# A nanobody against the putative HNH nuclease YajD

Target, the putative HNH nuclease YajD from Clostridium (possibly a single domain): MKYKGCPRCKRKMPLEVKGQCEDCKRNKYKYLKTLPSVKRDRVQKVYNNPQWARIRLEAIKRANGLCEVCKAQGRLKAGNEVHHIIKVANGNNHTHYDLDNLIYVCTKCHRIIEAMSLN

Starting nanobody, numbered sequentially along the chain: QVQLQESGGGLVQAGGSLRLSCAASGRADGLDIMAWFRQTPGKEREFVAAILPRSGRTLYADSVKGRLTISRGNAKNTVSLQMNVLKPDDTAVYYCAAADIGPDDYKIYWGQGTQVTVSS

Here is the predicted structure of the unmutated complex.
């Protein structure tokens, strides 16, 4: 139990490592490539849906444009990623567009959420 | 150095309830993310629920929504997992985890786990 999987590619890494493994940090589209083609198509369809564009903006508006984790610490830092807690590949229409399944975070906090495997 | 200690596990009949607690020691300020995971022998550890203690924002795995509730505990630096309508499939070791996020780095801490057994 001294190791964990990379949040994106599930490669084994020590519990102390921050965020994604080195390979995933260099390739921001690598997550889509690790999925079977059927799952990849479903995931792409969700992100292409106009409903996603609307709910993503609602998540950003709810957060006032700030990283939600940093804001909780009393820090003001701009977010830049809307993250699904229940991943699109593993979810359904109930979770894909559910504002309560979304968190707006900066890059650092996104890596931490992935490192903890909150999914 | 943060230490996490789980408590409240045990044996319960199906349909029953348990309340797990996780206390963090070794830090005055509290933690930035606290979470519960569970694991059965031979399977991967599974996310259950998380909370951002300072804001109260909660996050849940799909499999536990509506039955399990994470909340801030009564004591400072404590989180709880209220487990209702328990099923035999909820039998597992439940682990507390926490993230301490600094300006330049972060650390993730894990507790030792507490056994929950749900009998038919």
């Amino acid at each position: 139990m001294k190791y964990k999987g990379c949040p994106r590619c599930k490669r084994k890494m020590p519990l102390e490592v921050k965020g994604q493994c080195e390979d995933c940090k260099r390739n921001k589209y690598k997550y889509l490539k690790t999925l079977p083609s059927v799952k990849r198509d479903r995931v792409q369809k969700v992100y292409n849906n106009p409903q996603w564009a609307r709910i993503r903006l609602e998540a950003i508006k709810r957060a006032n444009g700030l990283c939600e984790v940093c804001k909780a610490q009393g820090r003001l830092k701009a977010g830049n990623e809307v993250h699904h807690i229940i991943k699109v590949a593993n979810g359904n229409n109930h979770t894909h567009y559910d504002l309560d399944n979304l968190i707006y975070v900066c890059t650092k906090c996104h890596r931490i959420i992935e490192a903890m495997s909150l999914n | 150095q943060v230490q996490l200690q789980e408590s409240g596990g045990g044996l319960v009949q199906a349909g029953g309830s348990l309340r797990l607690s996780c206390a963090a020691s070794g830090r005055a300020d509290g933690l930035d993310i606290m979470a519960w995971f569970r694991q059965t022998p031979g399977k991967e550890r599974e996310f259950v629920a998380a909370i951002l203690p300072r804001s109260g924002r909660t996050l849940y795995a799909d499999s536990v929504k509506g039955r399990l509730t994470i909340s801030r505990g009564n004591a400072k630096n404590t989180v709880s997992l209220q487990m209702n309508v328990l099923k035999p499939d909820d039998t597992a070791v439940y682990y507390c985890a926490a993230a301490d996020i600094g300006p330049d780095d972060y650390k993730i801490y894990w507790g030792q786990g507490t056994q929950v057994t749900v009998s038919s």

All structures and binding changes described here are computer predictions, and none was measured in the laboratory.

## The CDR3 loop and target Lys108

The first mutant changed binder Pro103 to Ala in CDR3, where the proline's backbone hydrogen-bonded to target Lys108. Predicted binding was weaker than for the starting design, which remained the baseline, the best design so far. No reliable bound arrangement emerged. Proline restricts backbone rotation, so it may have held the loop in shape for that bond.

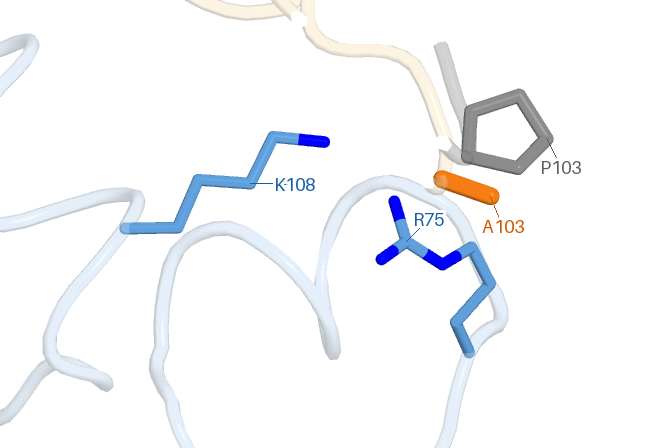
Binder Pro103 to Ala, with the old side chain in gray, the new one in orange, and target Arg75 and Lys108 in blue. Dashes in these pictures mark polar contacts in a single prediction; the discussion ignores those that don't recur across predictions.

Binder Pro103 to Asp put a negative charge at the same position, beside target Lys108. This also gave a predicted loss, with the nanobody's placement uncertain. Any attraction to the lysine apparently could not make up for removing the ring.

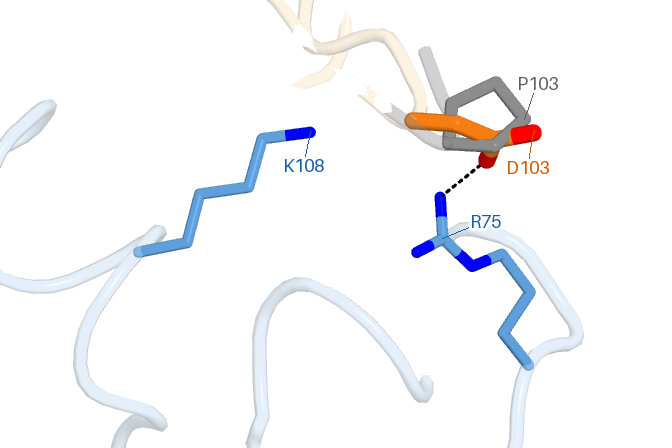
Binder Pro103 to Asp, with target Arg75 and Lys108.

The next mutant combined binder Ala50 to Pro in CDR2 with Ile101 to Pro in CDR3. The alanine had rested on target Leu118, while the isoleucine packed against target Ile112 and made a backbone hydrogen bond to target Gln73. The pair came out behind in the prediction and yielded no trustworthy complex. Proline lacks a backbone NH and can distort a strand or loop, so either mutation could have been responsible.

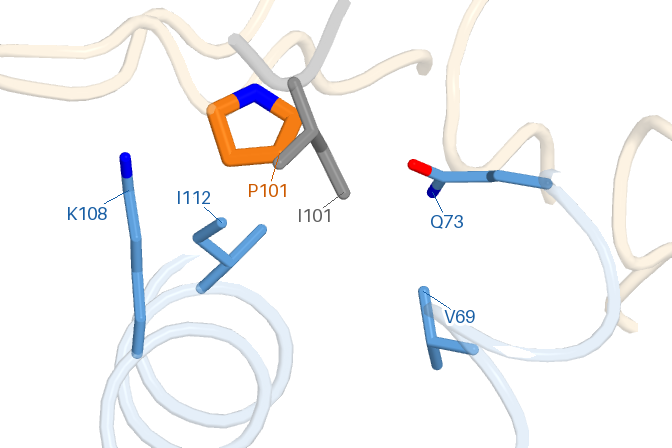
Binder Ile101 to Pro, with target Val69, Gln73, Lys108 and Ile112.

Binder Pro103 to Glu placed a longer acid where the backbone met target Lys108. Predicted binding weakened, and the docking was again unreliable. Three different replacements had now fared alike, pointing to the proline's shape as the useful feature.

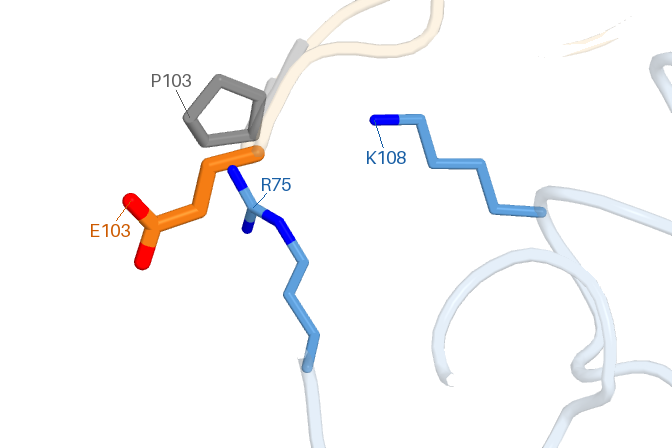
Binder Pro103 to Glu, with target Arg75 and Lys108.

## CDR1, CDR2 and the target helix bearing Glu68 and Gln73

Binder Arg57 in CDR2 formed a salt bridge with target Glu68 and a hydrogen bond to the backbone of target Leu102, although it lay near the like charge of target Arg62. Mutating Arg57 to Val produced a predicted loss and no dependable binding mode. Valine can make neither polar contact, and these probably outweighed the repulsion.

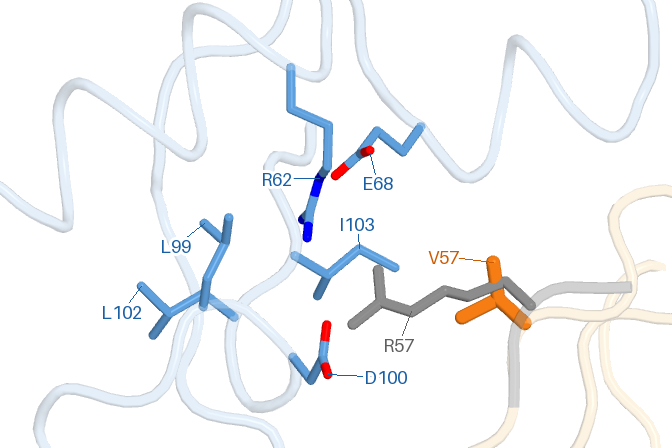
Binder Arg57 to Val, with target Arg62, Glu68 and Leu102.

Binder Asp32 to Ser in CDR1 was paired with Gly102 to Ala in CDR3. The aspartate had packed against and hydrogen-bonded to target Gln73, and the glycine's backbone had bonded to target Lys108. The mutant fell behind in the prediction, its position on the target unresolved. Serine has less reach and alanine allows fewer backbone angles, but their effects could not be separated.

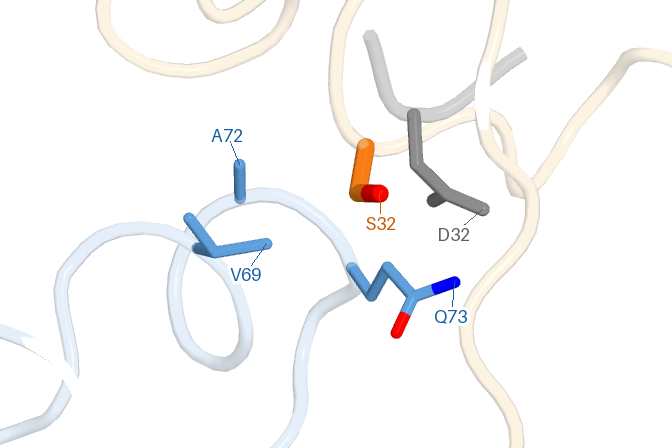
Binder Asp32 to Ser, with target Val69, Ala72 and Gln73.

Binder Asp32 to Asn, made alone, put an amide in place of the carboxylate facing target Gln73. Predicted binding was weaker, with no convincing complex. Since asparagine has almost the same shape, the charge or the pair of hydrogen-bond acceptors probably mattered.

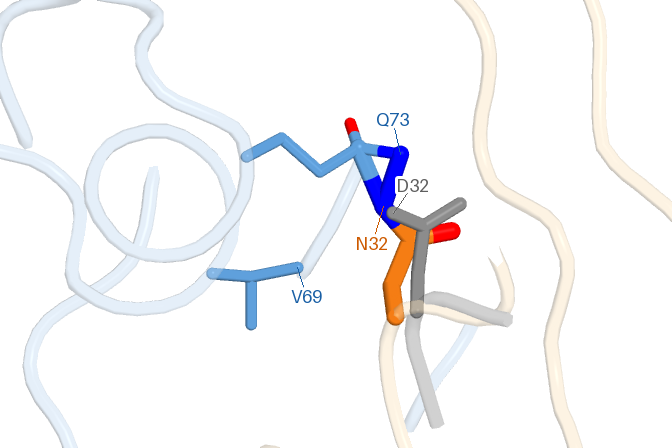
Binder Asp32 to Asn, with target Val69 and Gln73.

Another mutant joined binder Arg57 to Leu with Asp105 to Asn in CDR3. The arginine had bonded to target Glu68 and Leu102, whereas the aspartate only grazed target Lys108. The result was a predicted loss without a credible placement. Losing the arginine's polar contacts would fit the valine result, though the second mutation may have contributed.

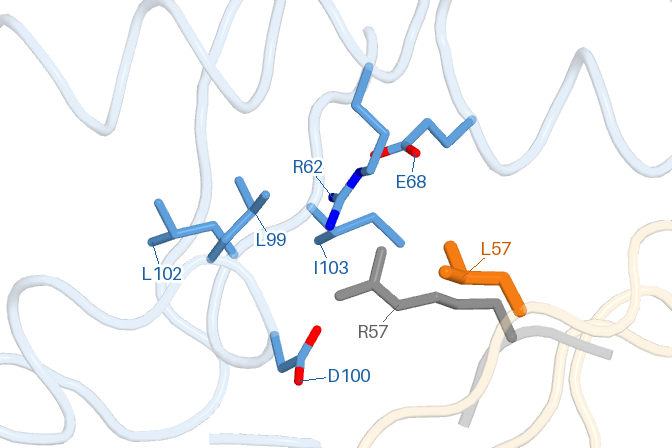
Binder Arg57 to Leu, with target Arg62, Glu68 and Leu102.

Binder Arg57 to Ser offered a small polar group in place of the bonds to target Glu68 and Leu102. It too came out behind in the prediction and could not be docked reliably. Polarity alone seemed insufficient, so the site probably called for arginine's length and positive charge.

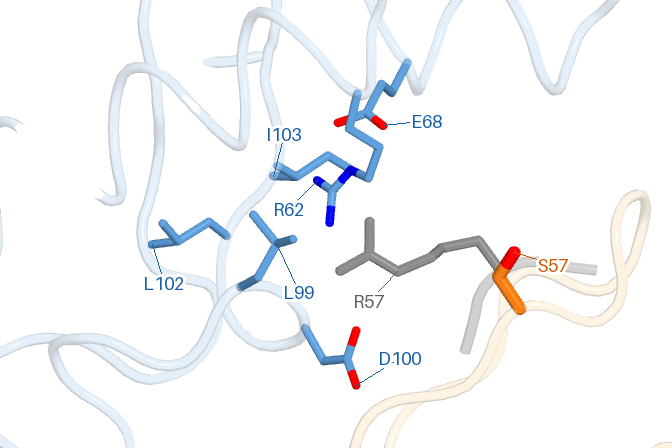
Binder Arg57 to Ser, with target Arg62, Glu68 and Leu102.

Binder Leu52 to Asn in CDR2 came with Asp105 to Glu. The leucine had packed on target Val69, and the aspartate lay at the fringe of target Lys108. Predicted binding dropped, and the complex was poorly defined. An amide would suit a hydrophobic contact less well than leucine, but neither mutation was tested alone. After all these mutants, the starting design was still the baseline.

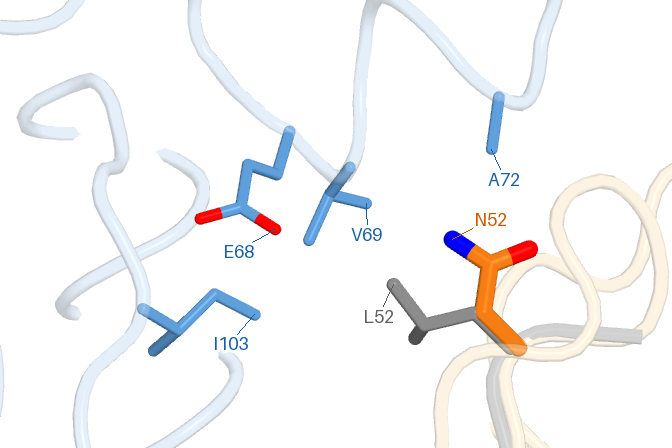
Binder Leu52 to Asn, overlaid on the baseline's pose, with target Glu68, Val69, Ala72 and Ile103.

## The target's Ile85 patch and the helix from Lys108 to Met116

The next mutant carried binder Leu59 to Phe in CDR2 and Tyr106 to Glu in CDR3. The leucine had packed on target Ile85, and the tyrosine on target Ile112 and Ala115. A large predicted gain made this the new baseline.

Binder Phe59 reached both Ile85 and Ile103 of the target, while binder Glu106 kept the contact with target Ile112 and added a salt bridge to target Lys108. Elsewhere, binder Asp62 gained a hydrogen bond to target Asn92, and binder Ile101 packed against target Cys109. Wider hydrophobic coverage and a matched charge were both plausible causes, and the credit could not be divided.

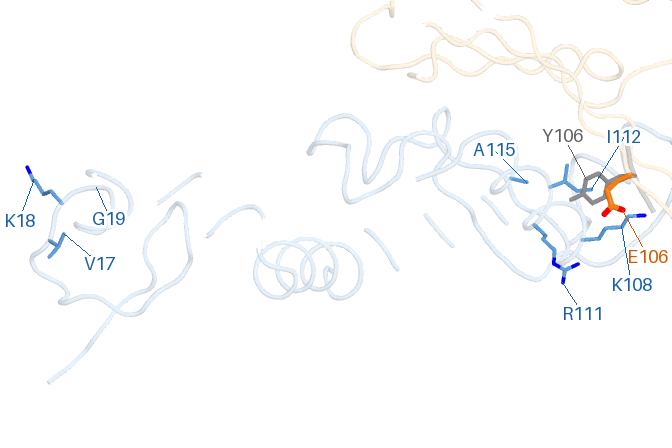
Binder Tyr106 to Glu, with target Lys108, Arg111, Ile112 and Ala115.

On this baseline, binder Asp32 to Val replaced the hydrogen-bonding partner of target Gln73 with a hydrophobic group. Predicted binding was weaker. The valine packed on target Val69 and Gln73, and new hydrogen bonds involving backbone atoms linked binder Leu31 to target Gln73 and binder Arg57 to target Leu99. However, the aspartate's hydrogen bond was gone, as were the bond from binder Ile101 to target Gln73 and the salt bridge from binder Glu106 to target Lys108. The carboxylate may therefore have helped to seat CDR3 as well.

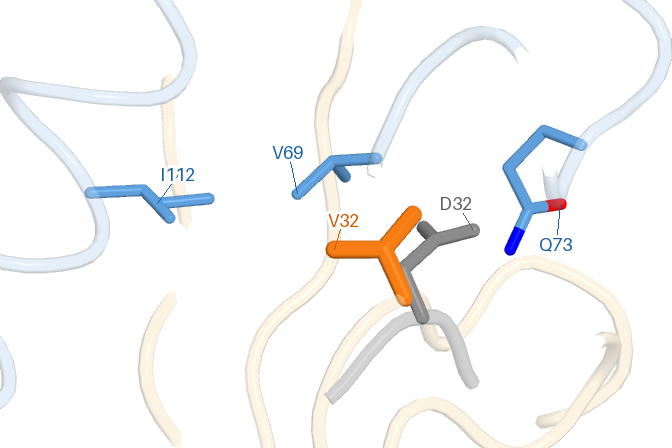
Binder Asp32 to Val, with target Val69, Gln73 and Ile112.

Binder Asp105 to Tyr put an aromatic ring at a position that had hardly met target Lys108. The mutant came out ahead in the prediction and became the baseline. Tyr105 hydrogen-bonded to that lysine through its backbone. Because the ring made no evident contact of its own, it may have acted by shifting the loop.

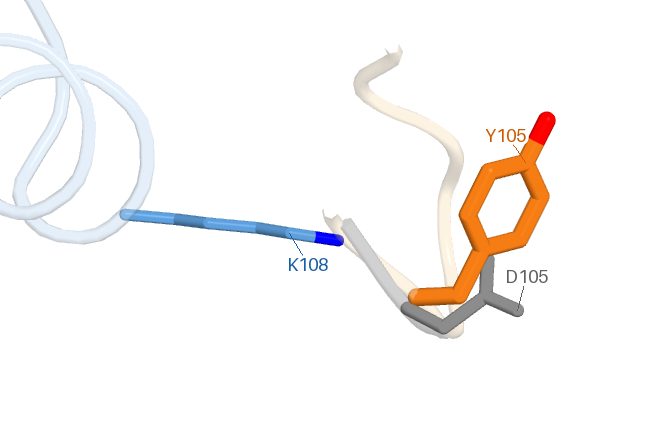
Binder Asp105 to Tyr, with target Lys108.

Binder Ile108 in CDR3 lay against target Ile112, Ala115 and Met116. Changing Ile108 to Tyr brought a predicted loss. The tyrosine touched the same three residues, and binder Trp110 gained a contact with target Asn119. The contacts did not explain the loss, although a compact aliphatic side chain may simply have fitted this helix face better.

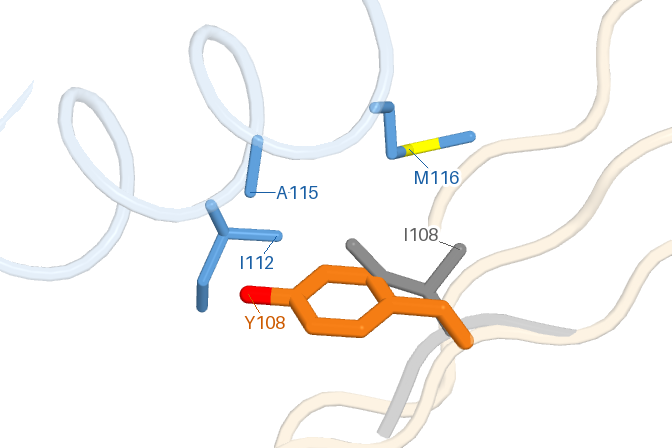
Binder Ile108 to Tyr, with target Ile112, Ala115 and Met116.

Binder Pro103 to Glu was then repeated on the current baseline, where the proline's backbone still bonded to target Lys108. Predicted binding was again weaker. This time the complex was well defined and the bond survived, so the cost may have come from a more flexible loop.

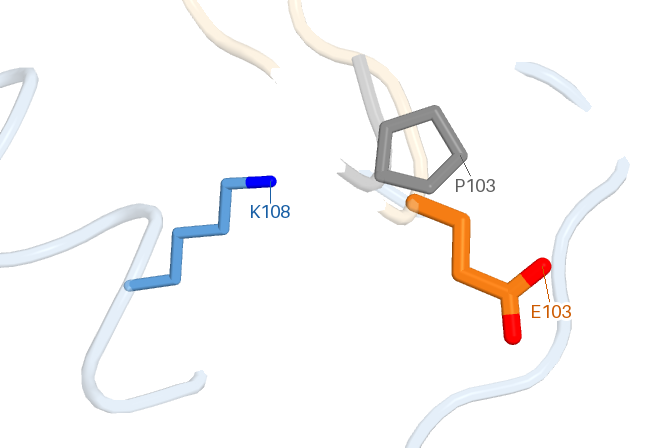
Binder Pro103 to Glu, with target Lys108.

Binder Ile33 to Val in CDR1 was combined with the reversion of Phe59 to Leu. The isoleucine had packed on target Ile113 and Met116, and the phenylalanine on target Ile85 and Ile103. The predicted loss was large, and no reliable complex remained. Both mutations shrank side chains on a hydrophobic surface and may have left gaps, though the share of each was unknown.

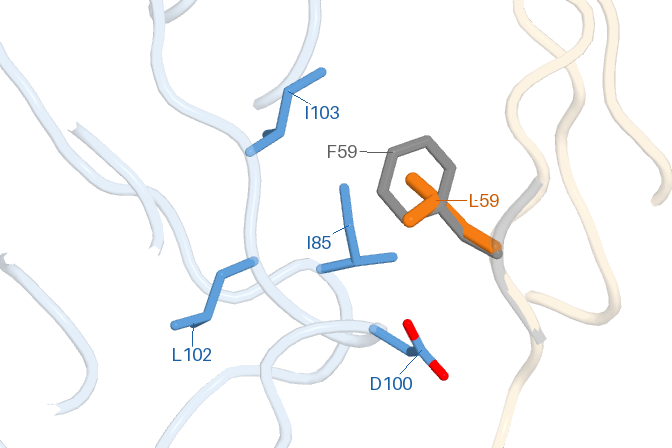
Binder Phe59 to Leu, overlaid on the baseline's pose, with target Ile85, Asp100, Leu102 and Ile103.

Binder Ile33 to Tyr enlarged the side chain facing target Ile113 and Met116. Predicted binding was stronger, and the mutation was carried into the baseline. The tyrosine kept both contacts and extended to target Ile85. Binder Leu52 also gained packing on target Ile103, while binder Asp62 lost its contact with target Thr95. The ring probably filled space between the target's helix and its Ile85 loop.

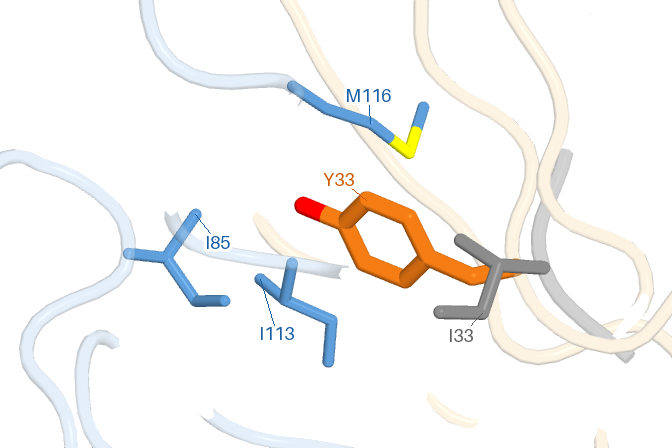
Binder Ile33 to Tyr, with target Ile85, Ile113 and Met116.

Binder Pro103 to Asp was revisited with Tyr33 in place, again at the backbone contact with target Lys108. It came out behind in the prediction, even though the aspartate kept that bond and added a salt bridge to target Arg75. The new charge pair was presumably worth less than the proline's stiffness.

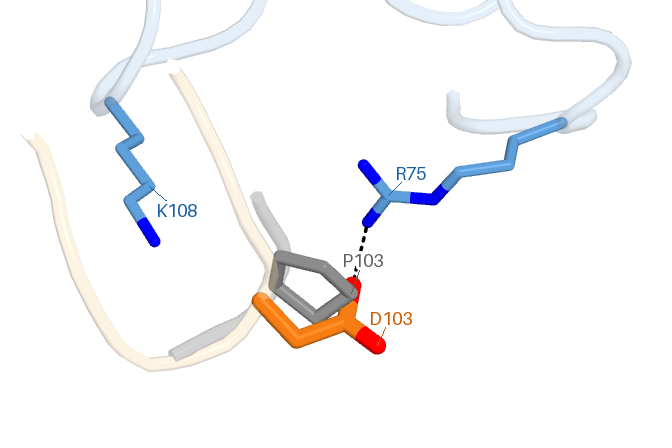
Binder Pro103 to Asp, with target Arg75 and Lys108.

Binder Ala99 to Leu and Ile108 to Leu were made together in CDR3. The alanine had only brushed target Ile112 and Met116, while the isoleucine packed on both and on target Ala115. Predicted binding was far weaker, with no dependable placement. The bulk added at binder position 99 may have crowded the helix, or the altered branching at 108 may have spoiled the fit.

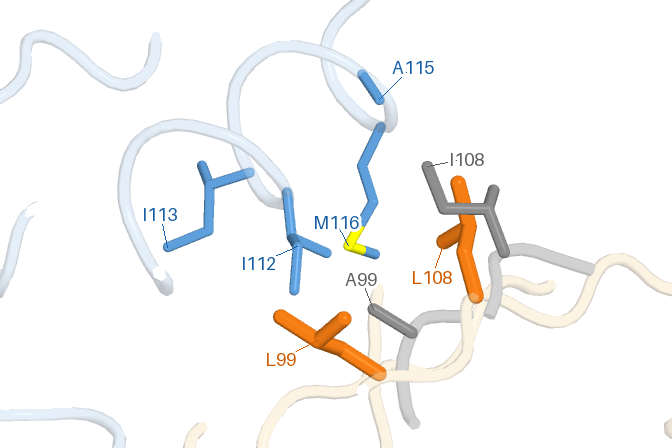
Binder Ala99 to Leu and Ile108 to Leu, with target Ile112, Ile113, Ala115 and Met116.

## The interface as a whole

The best design carried Ile33 to Tyr, Leu59 to Phe, Asp105 to Tyr and Tyr106 to Glu. Its predicted binding was far stronger than the starting design's, and its interface was modelled with confidence.

Final nanobody: QVQLQESGGGLVQAGGSLRLSCAASGRADGLDYMAWFRQTPGKEREFVAAILPRSGRTFYADSVKGRLTISRGNAKNTVSLQMNVLKPDDTAVYYCAAADIGPDYEKIYWGQGTQVTVSS

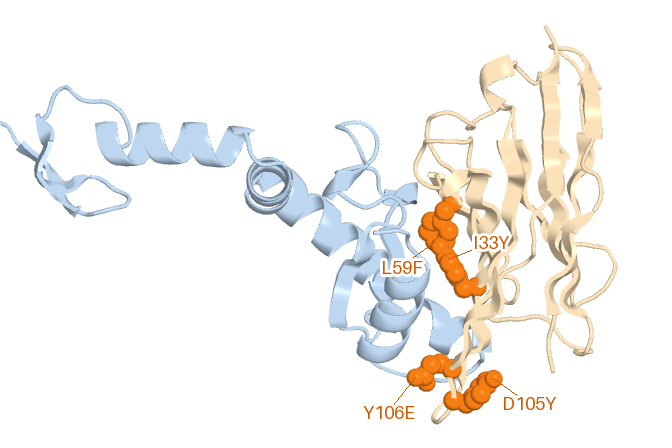
The final complex, with the target in pale blue, the binder in pale orange, and side chains that differ from the start as orange spheres.

The predictions favored broad coverage of the target's hydrophobic surface. Binder Tyr33 spanned target Ile85, Ile113 and Met116, and binder Phe59, which was gained as half of a pair, covered target Ile85, Asn101 and Ile103. Against the helix face around target Ile112, the preferred binder residues were aliphatic Ile101 and Ile108, with small Ala99 nearby.

At the polar sites, the predictions favored a long cation, binder Arg57, for target Glu68, and a short acid, binder Asp32, for target Gln73. Binder Glu106 ended up in salt bridges with target Lys108 and Arg111. That lysine also bonded to the backbones of binder Gly102, Pro103 and Tyr105, so the shape of CDR3 appeared to matter as much as its side chains.

The predictions argued against replacing binder Pro103, Arg57 or Asp32, putting tyrosine at binder position 108, or shrinking binder positions 33 and 59 together. An added contact, even a salt bridge, was not by itself enough for a predicted gain.